Researcher: The starting design is a nanobody against coiled-coil domain-containing protein 25. How does it sit?

Target: MVFYFTSNVVPSVYTIYMGKDKYENEDLIKYGWPEDIWFHVDKLSSAHVYLRLHKGQTVDDVPKEVLIDCAHLVKANSIQGCKMNNVNVVYTPWTNLKKTADMDVGQIGFHRQKDVFPFQR

Starting design: EVQLVESGGRLVRTGGSLRLSCAASGSIFGYYIVGWFRQAPGKEREVVALIVRLLSLQWHADFVKGRFTISRDNAKNTVYLQMNSLKPEDTAVYYCAAFNLEEGADYWGQGTQVTVSS

The predicted pose of the binder on its target:
Amino acid sequence: MVFYFTSNVVPSVYTIYMGKDKYENEDLIKYGWPEDIWFHVDKLSSAHVYLRLHKGQTVDDVPKEVLIDCAHLVKANSIQGCKMNNVNVVYTPWTNLKKTADMDVGQIGFHRQKDVFPFQR
Amino acid sequence: EVQLVESGGRLVRTGGSLRLSCAASGSIFGYYIVGWFRQAPGKEREVVALIVRLLSLQWHADFVKGRFTISRDNAKNTVYLQMNSLKPEDTAVYYCAAFNLEEGADYWGQGTQVTVSS
């Protein structure tokens, strides 16, 4: 079961979603949408959080308040990360995610590292 | 071990209001997604609302939008469902559940009966 959340911190409401377990997260990596932005705690285990952009938006168009909601959500769903005062969260377009046959469940790479953006929270 | 205990279910008239509570006992560390679900006799269980315990992020099913509101009191380790403008079709057993998405684990309460009369 995929969980959905609504961020209404800005008038143009955003949808945020995440898988309930590591197997659903693998499906979300495989079947995401080009306008989805992936969020994860850097270098620690965490849930995978996706933000659905509005049509025509890019990652640069996301309001900071919405980025904060996504970062808090992924931090709250990291056993180690949620205990830290500050964690690095990374985010990138779903299209930049790279999953190869030799990767284990929960591993993820990137096509272009320079398109992976940090956000500290 | 975690226990979730729902309370507040009772008989109410159509158009009435009711507040359900889900109190957690034990450690629910890592179980930050909490939801209300309902199941009417002979029907499949369905999600009503979801909330992240420590954040303001929430979601409501379309069939309850404008009528039901999920909320939390983190100091009491409790999640609420405020139910307004109740209809007979809202009659069901209401369950709360807590989810740990990193481990793919969940806990479920025993349920509380809500009955809406004409």

Modeller: All structures and outcomes here come from computation, not experiment. Numbering runs sequentially along each chain, without an antibody scheme.

The binder's I33, L50, V52, L57 and F99 cover a hydrophobic surface formed by the target's strand residues F3 and F5 and helical L73. Binder Q58 pairs backbone to backbone with target T6. CDR1 reaches target A76 and C82, while CDR3 lies against the target loops carrying K20, S46 and I79. Each round is compared with the parent sequence, the best design so far, and substitutions carry forward only when they improve on it.

Researcher: What does F29Y/F99T do, in CDR1 and CDR3?

Modeller: It ranks far worse. In the parent sequence, F29 rests against target I79, C82 and K83, and F99 against target F3. Tyrosine adds a hydroxyl and threonine removes a ring, but the variant has no reliable pose to show which matters.

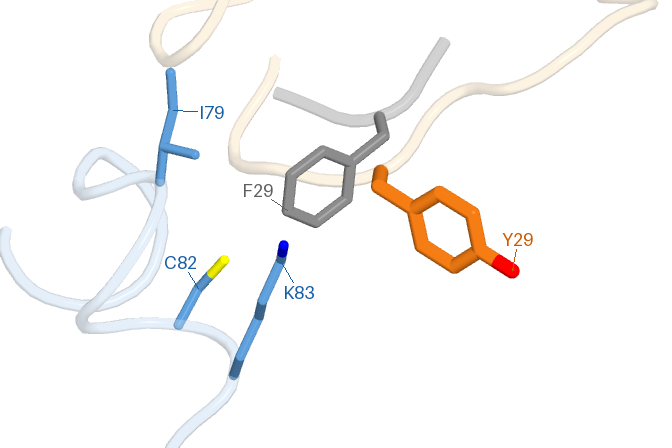
F29Y laid onto the earlier pose near target I79, C82 and K83, with the old side chain gray, the new orange and target residues blue. Dashes in these pictures mark polar contacts in a single prediction; a bond that most other predictions lack is treated as absent in the text.

Researcher: And L57Q/L101W, in CDR2 and CDR3?

Modeller: That is predicted to be very damaging. L57 normally sits among target F5, S7, I16, D69 and L73, while L101 meets target F3, M18 and K20. The new placement is uncertain; glutamine may be too polar for its site, or tryptophan too large.

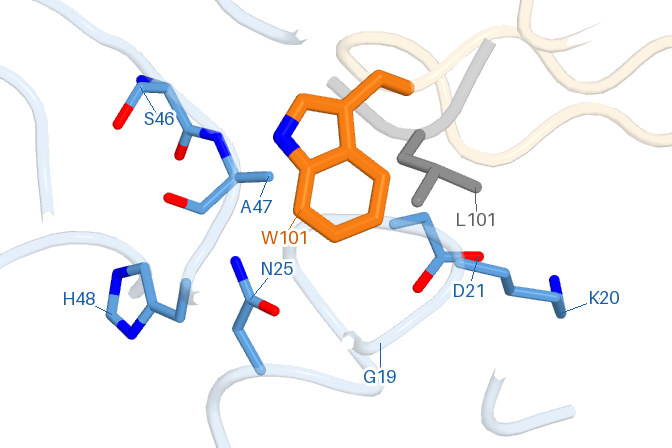
L101W beside target K20, D21, N25 and S46.

Researcher: What about L55G/E102A, in the same loops?

Modeller: The pair is predicted to be tolerated, ranking about level, so the parent sequence stays. Glycine gives up leucine's contact with target H72 and L73. Alanine loses glutamate's hydrogen bonds to target S45 and the I79 backbone but settles against N77, S78 and I79. Both changes could be neutral, or they could offset each other.

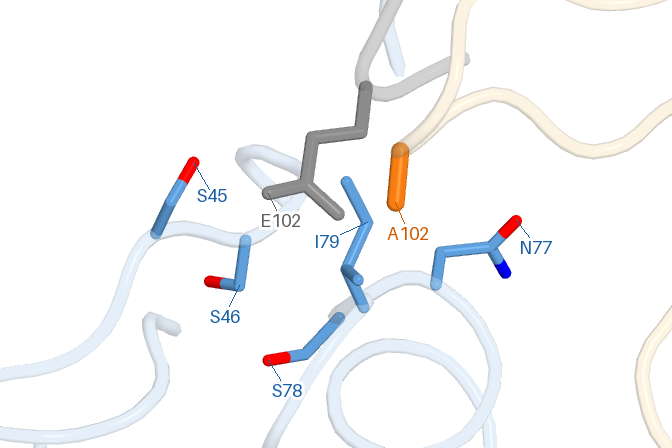
E102A with target S45, S46, N77, S78 and I79.

Researcher: How does V52M/E103V fare?

Modeller: It is inferior by the score. V52 in CDR2 touches target F5 and L73, and E103 in CDR3 touches target I79. The longer methionine might crowd its site, though no dependable pose confirms that.

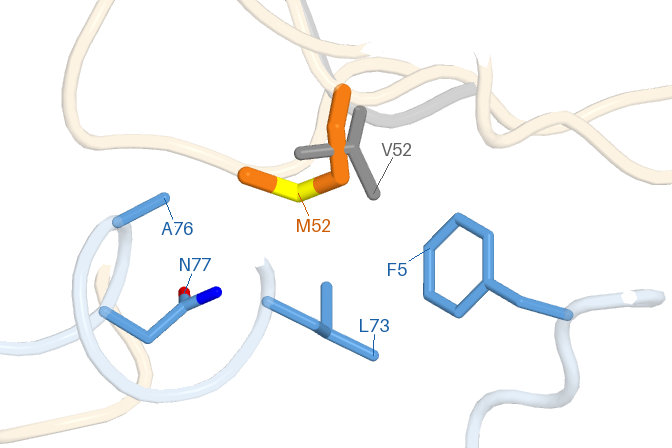
V52M near target F5, L73, A76 and N77.

Researcher: And V52L/L57I, both in CDR2?

Modeller: This variant is predicted to bind much more weakly, and cannot be placed with confidence. Both original residues contact target F5 and L73. Since the replacements remain hydrophobic, I infer that shape matters at one or both positions.

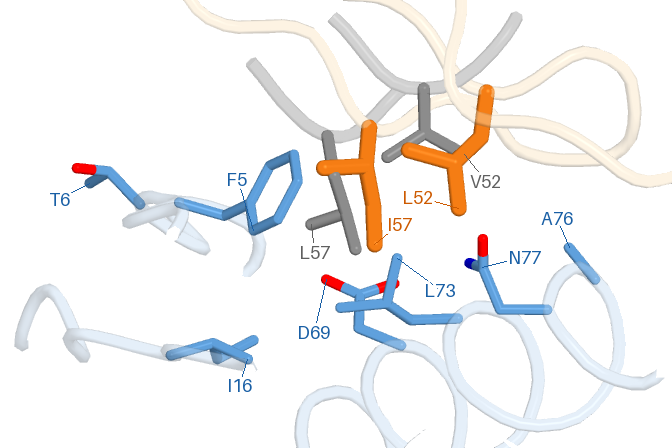
V52L/L57I with target F5, I16, D69 and L73.

Researcher: What happens with F29Y/N100D?

Modeller: It ranks worse. F29 gains a hydroxyl beside target I79, C82 and K83, and N100 in CDR3, which only grazes target K20 and I79, becomes negatively charged. With the pose unresolved, the contacts do not explain the loss.

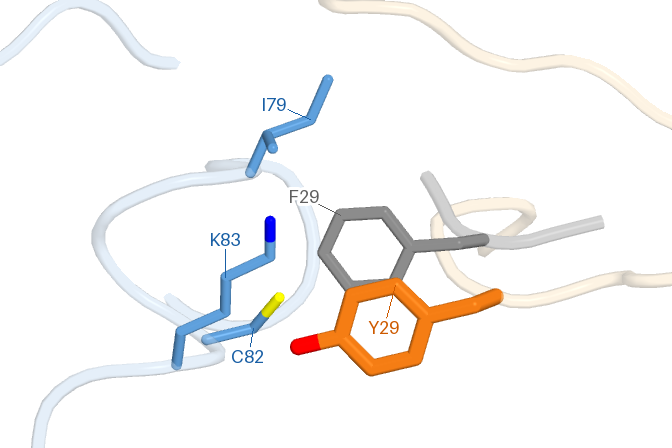
F29Y beside target I79, C82 and K83.

Researcher: What does L101F/E102A do in CDR3?

Modeller: It is predicted to bind more tightly and becomes the parent sequence. Leucine touched target F3, M18 and K20; phenylalanine lies against K20, D21, K22, N25, S46, A47 and N77, with a backbone hydrogen bond to N77. A102 again trades its hydrogen bonds for packing along target N77 to I79. Elsewhere, binder Y31 reaches target A76, I33 reaches target M18 and Q58 adds a hydrogen bond to target T6, while L57 leaves target L73.

The ring plausibly fills this polar hollow better, since polar side chains also offer carbon surfaces, but L101F is not tested alone.

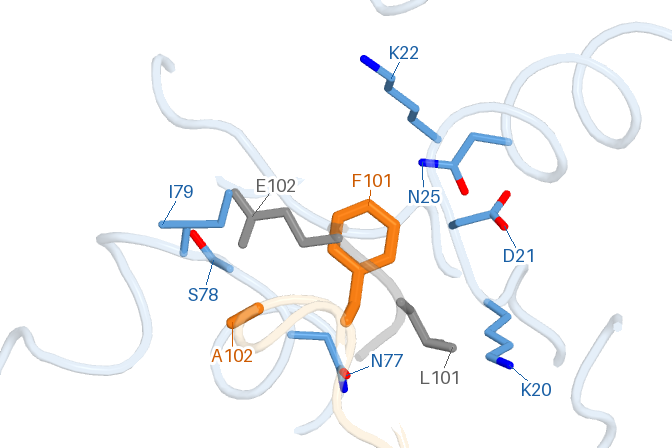
L101F/E102A with target K20, D21, K22, N25, N77 and I79.

Researcher: How about I33L/V52I, in CDR1 and CDR2?

Modeller: It ranks far worse and yields no trustworthy pose. In the parent sequence, I33 covers target F3, F5 and M18, and V52 meets target F5 and L73. Moving a branch or adding a carbon may be enough to spoil a close fit around F5.

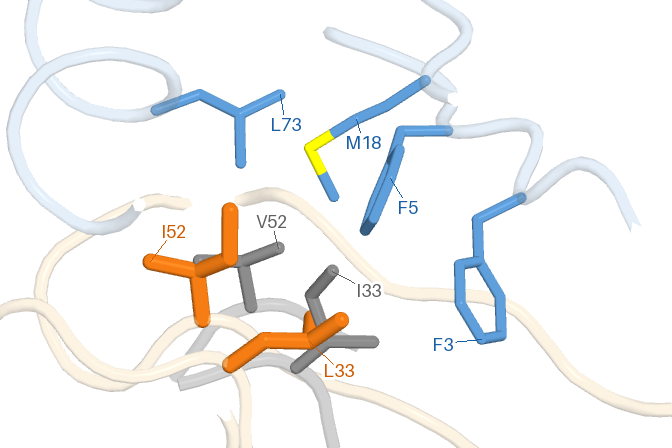
I33L/V52I with target F3, F5, M18 and L73.

Researcher: And I33M/N100W?

Modeller: The pair is predicted to be damaging. Methionine keeps target F5 but loses F3 and M18. Tryptophan only brushes target A76, whose backbone N100 hydrogen-bonds in this parent sequence. Other contacts shift too: binder W59 gains target F3 and F5, F37 loses target M1, and L57 replaces V52 and L55 on target L73. Poorer coverage by residue 33 may contribute.

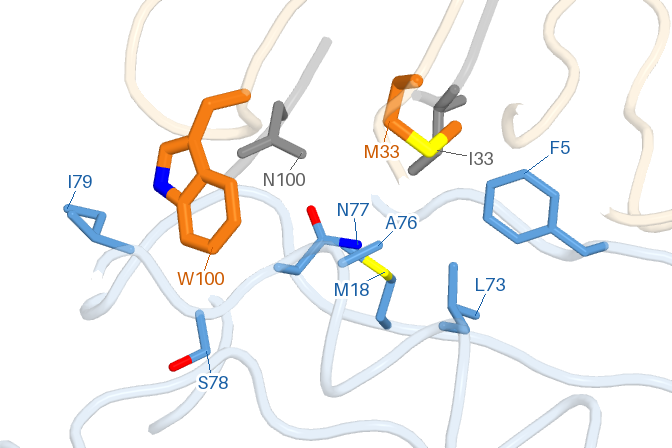
I33M/N100W near target F5, M18, L73 and A76.

Researcher: What comes of N100E/F101R?

Modeller: Weaker binding is predicted. Glutamate loses the hydrogen bond to target A76, and arginine only skims target K20, N77 and I79. Binder I33 also leaves target M18. A flexible, charged chain seems a poor replacement for the broad face of phenylalanine, though either substitution could be responsible.

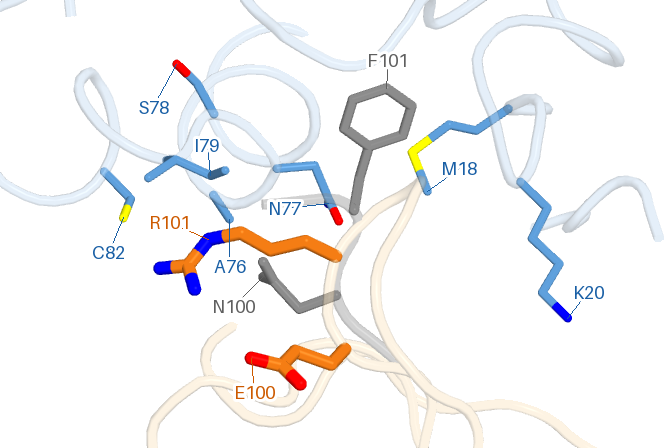
N100E/F101R with target M18, K20, A76, N77 and I79.

Researcher: And Y32N/N100S, in CDR1 and CDR3?

Modeller: This is superior by the score, and both substitutions carry forward. Y32 has no stable contact by this stage, whereas N32 hydrogen-bonds to the backbone of target A76. S100 gives up that same partner and just grazes target K20, so the bond effectively passes from CDR3 to CDR1, perhaps with better geometry. Binder L57 regains target L73, although Y31 leaves target A76, L50 leaves target F5 and F101 loses its hydrogen bond to target N77.

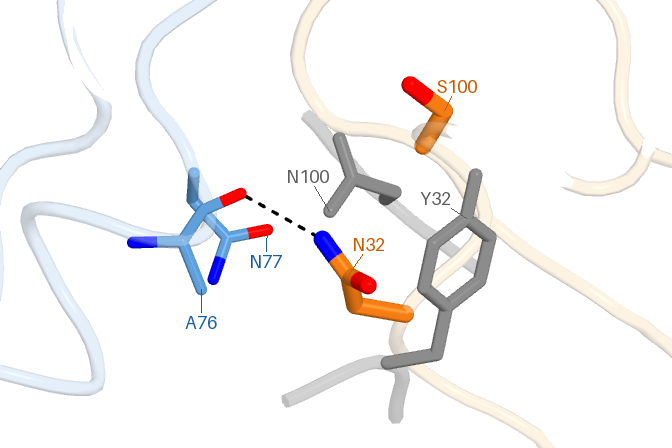
Y32N/N100S with target A76 and N77.

Researcher: What does V52L/Q58T do in CDR2?

Modeller: It ranks far worse. T58 preserves the hydrogen bonds with target T6, as main-chain pairing often allows. L52 keeps target L73 but loses F5, and binder L55 slips off L73. That suggests leucine fits poorly at 52, without excluding a cost from threonine.

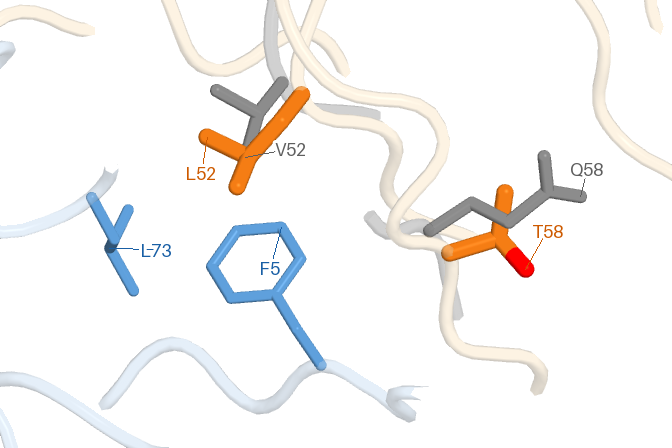
V52L/Q58T with target F5 and L73.

Researcher: How does N32Q/F99N compare?

Modeller: It is predicted to be strongly damaging. Neither new residue holds a contact, so the bond to target A76 and residue 99's packing against target F3 both disappear. So does a salt bridge between binder D106 and target K20. Glutamine may place its amide too far out, while asparagine offers little to an aromatic ring.

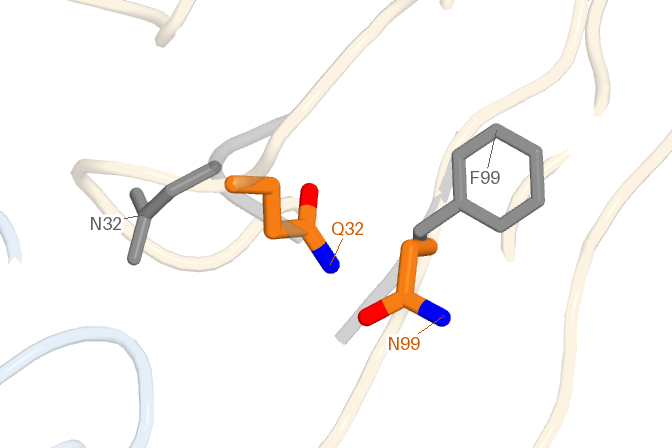
N32Q/F99N with the old binder laid onto the new pose and no target residue close enough to draw.

Researcher: And F29L/L57H?

Modeller: It is far inferior by the score, with no settled pose. In the parent sequence, F29 touches target C82 and K83, and L57 occupies the site around target F5, I16 and L73. Histidine's flat, polar ring may suit that site badly, but the lost ring at 29 could matter too.

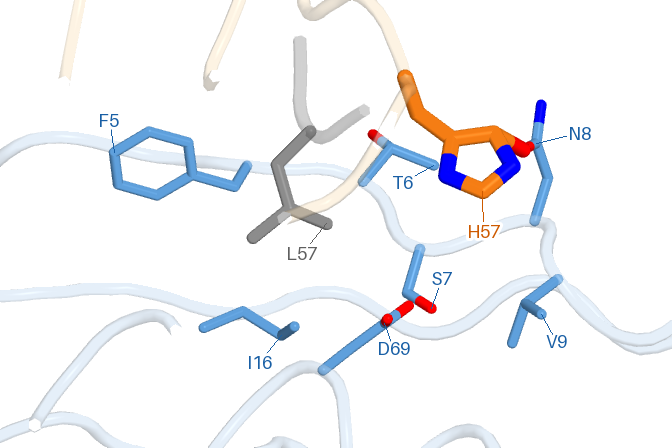
L57H among target F5, S7, I16 and D69.

Researcher: What about V52L/F99L?

Modeller: Much weaker binding is predicted. The original residues meet target F5 and L73, and target F3, respectively. The new contacts are uncertain, but every round containing V52L has fared badly with a different partner, which points toward a preference for compact valine.

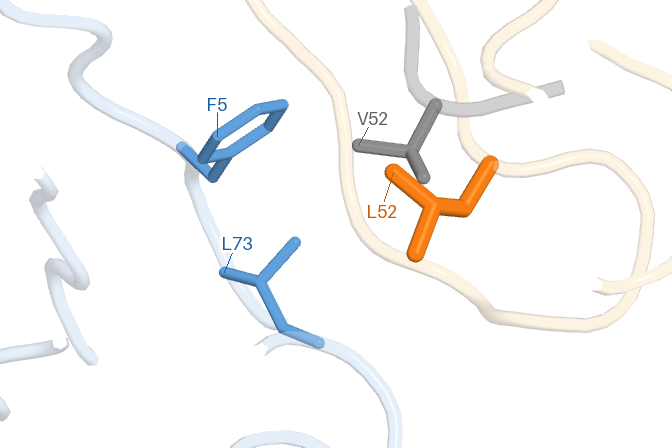
V52L beside target F5 and L73.

Researcher: How does L55N/L57T do?

Modeller: It ranks far worse and has no convincing placement. Both leucines lie against the target helix bearing D69, H72 and L73, and L57 also reaches target F5 and I16. Because removing the side chain at 55 was tolerated in an earlier pair, I suspect the smaller, polar threonine more.

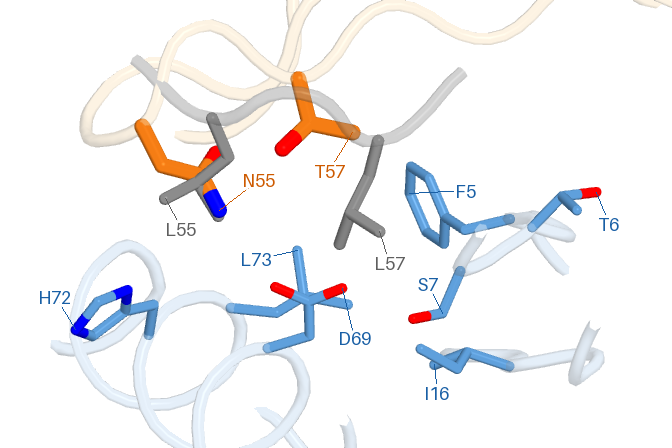
L55N/L57T with target F5, I16, D69, H72 and L73.

Researcher: And F29I/F99L?

Modeller: That is predicted to be highly damaging. Isoleucine loses target C82 and K83. L99 still touches target F3, but nearby F101 loses target K22 and A102 loses target I79. The rings may provide reach at 29 and support for CDR3 at 99, though their effects cannot be separated.

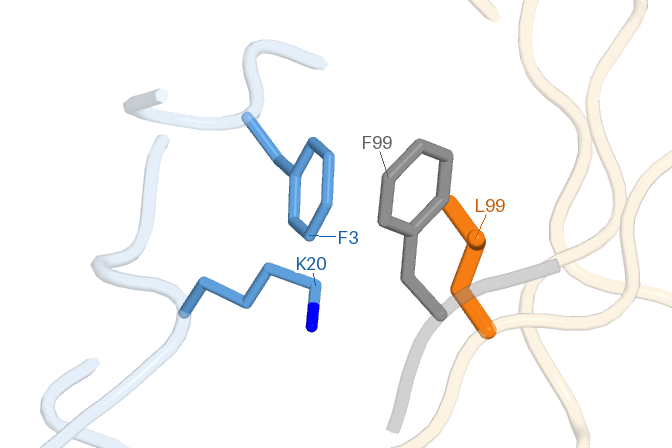
F99L with target F3 and K20.

Researcher: What does W59S/A102I do, in CDR2 and CDR3?

Modeller: It is predicted to be advantageous and becomes the parent sequence. Tryptophan leaned on target Y4; serine hydrogen-bonds to the Y4 backbone and touches F5. Alanine by now meets only target I79, while isoleucine spans N77, S78 and I79. Binder L50 regains target F5 and F101 reaches target M18, though the D106 salt bridge goes. A small polar residue may suit the strand edge, and a larger hydrophobic one the loop.

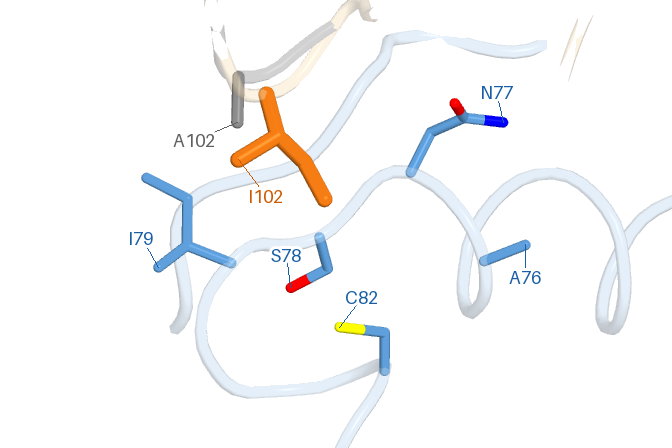
A102I with target N77, S78 and I79.

Researcher: And L57M/I102S?

Modeller: It ranks worse. Methionine keeps target F5, D69 and L73 and exchanges S7 for I16. Serine retains only target I79, losing N77 and S78. Binder D106 recovers its salt bridge to target K20, which apparently does not make up for reduced loop coverage or the altered shape at 57.

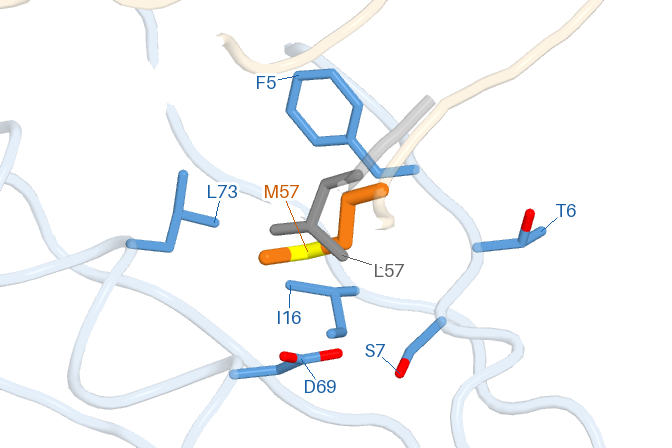
L57M among target F5, S7, I16, D69 and L73.

Researcher: Which design ranks best overall?

Modeller: The one carrying Y32N/W59S/N100S/L101F/E102I. It ranks far better than the start, and its predicted interface is confident.

Final design: EVQLVESGGRLVRTGGSLRLSCAASGSIFGYNIVGWFRQAPGKEREVVALIVRLLSLQSHADFVKGRFTISRDNAKNTVYLQMNSLKPEDTAVYYCAAFSFIEGADYWGQGTQVTVSS

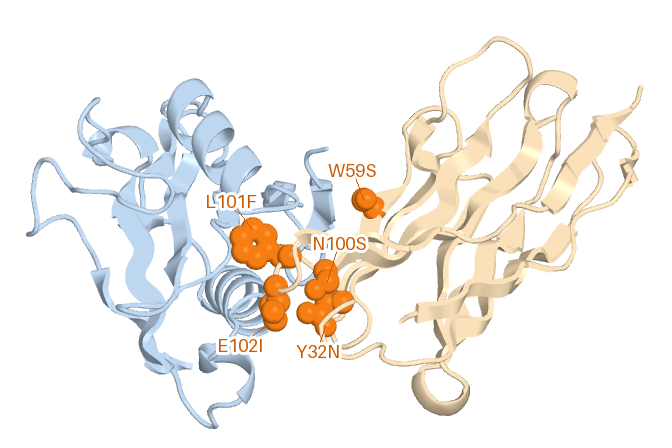
The whole final complex, with the target pale blue, the binder pale orange and side chains that differ from the start as orange spheres.

Researcher: What does this target want from a binder?

Modeller: The predictions favor a closely fitted hydrophobic core over target F3, F5 and L73, made of binder I33, L50, compact V52, L57 and aromatic F99. Around it, they favor phenylalanine at 101 in the hollow by target K20 and N25, isoleucine at 102 along target N77 to I79, and keeping F29 against target C82. Hydrogen bonds to the target backbone complete the interface: short, polar N32 to A76, S59 to Y4, and the Q58 main chain to T6. Position 100 can be a small serine when N32 is present.

They disfavor enlarging 52, reshaping 33 or 57, putting polar residues at 57 or 99, and replacing F29. Variants with tryptophan or arginine at 101, or with bulky or acidic residues at 100, also rank lower. All substitutions come in pairs, so these single-position preferences are inferences, but even conservative hydrophobic swaps in the core are expected to be risky.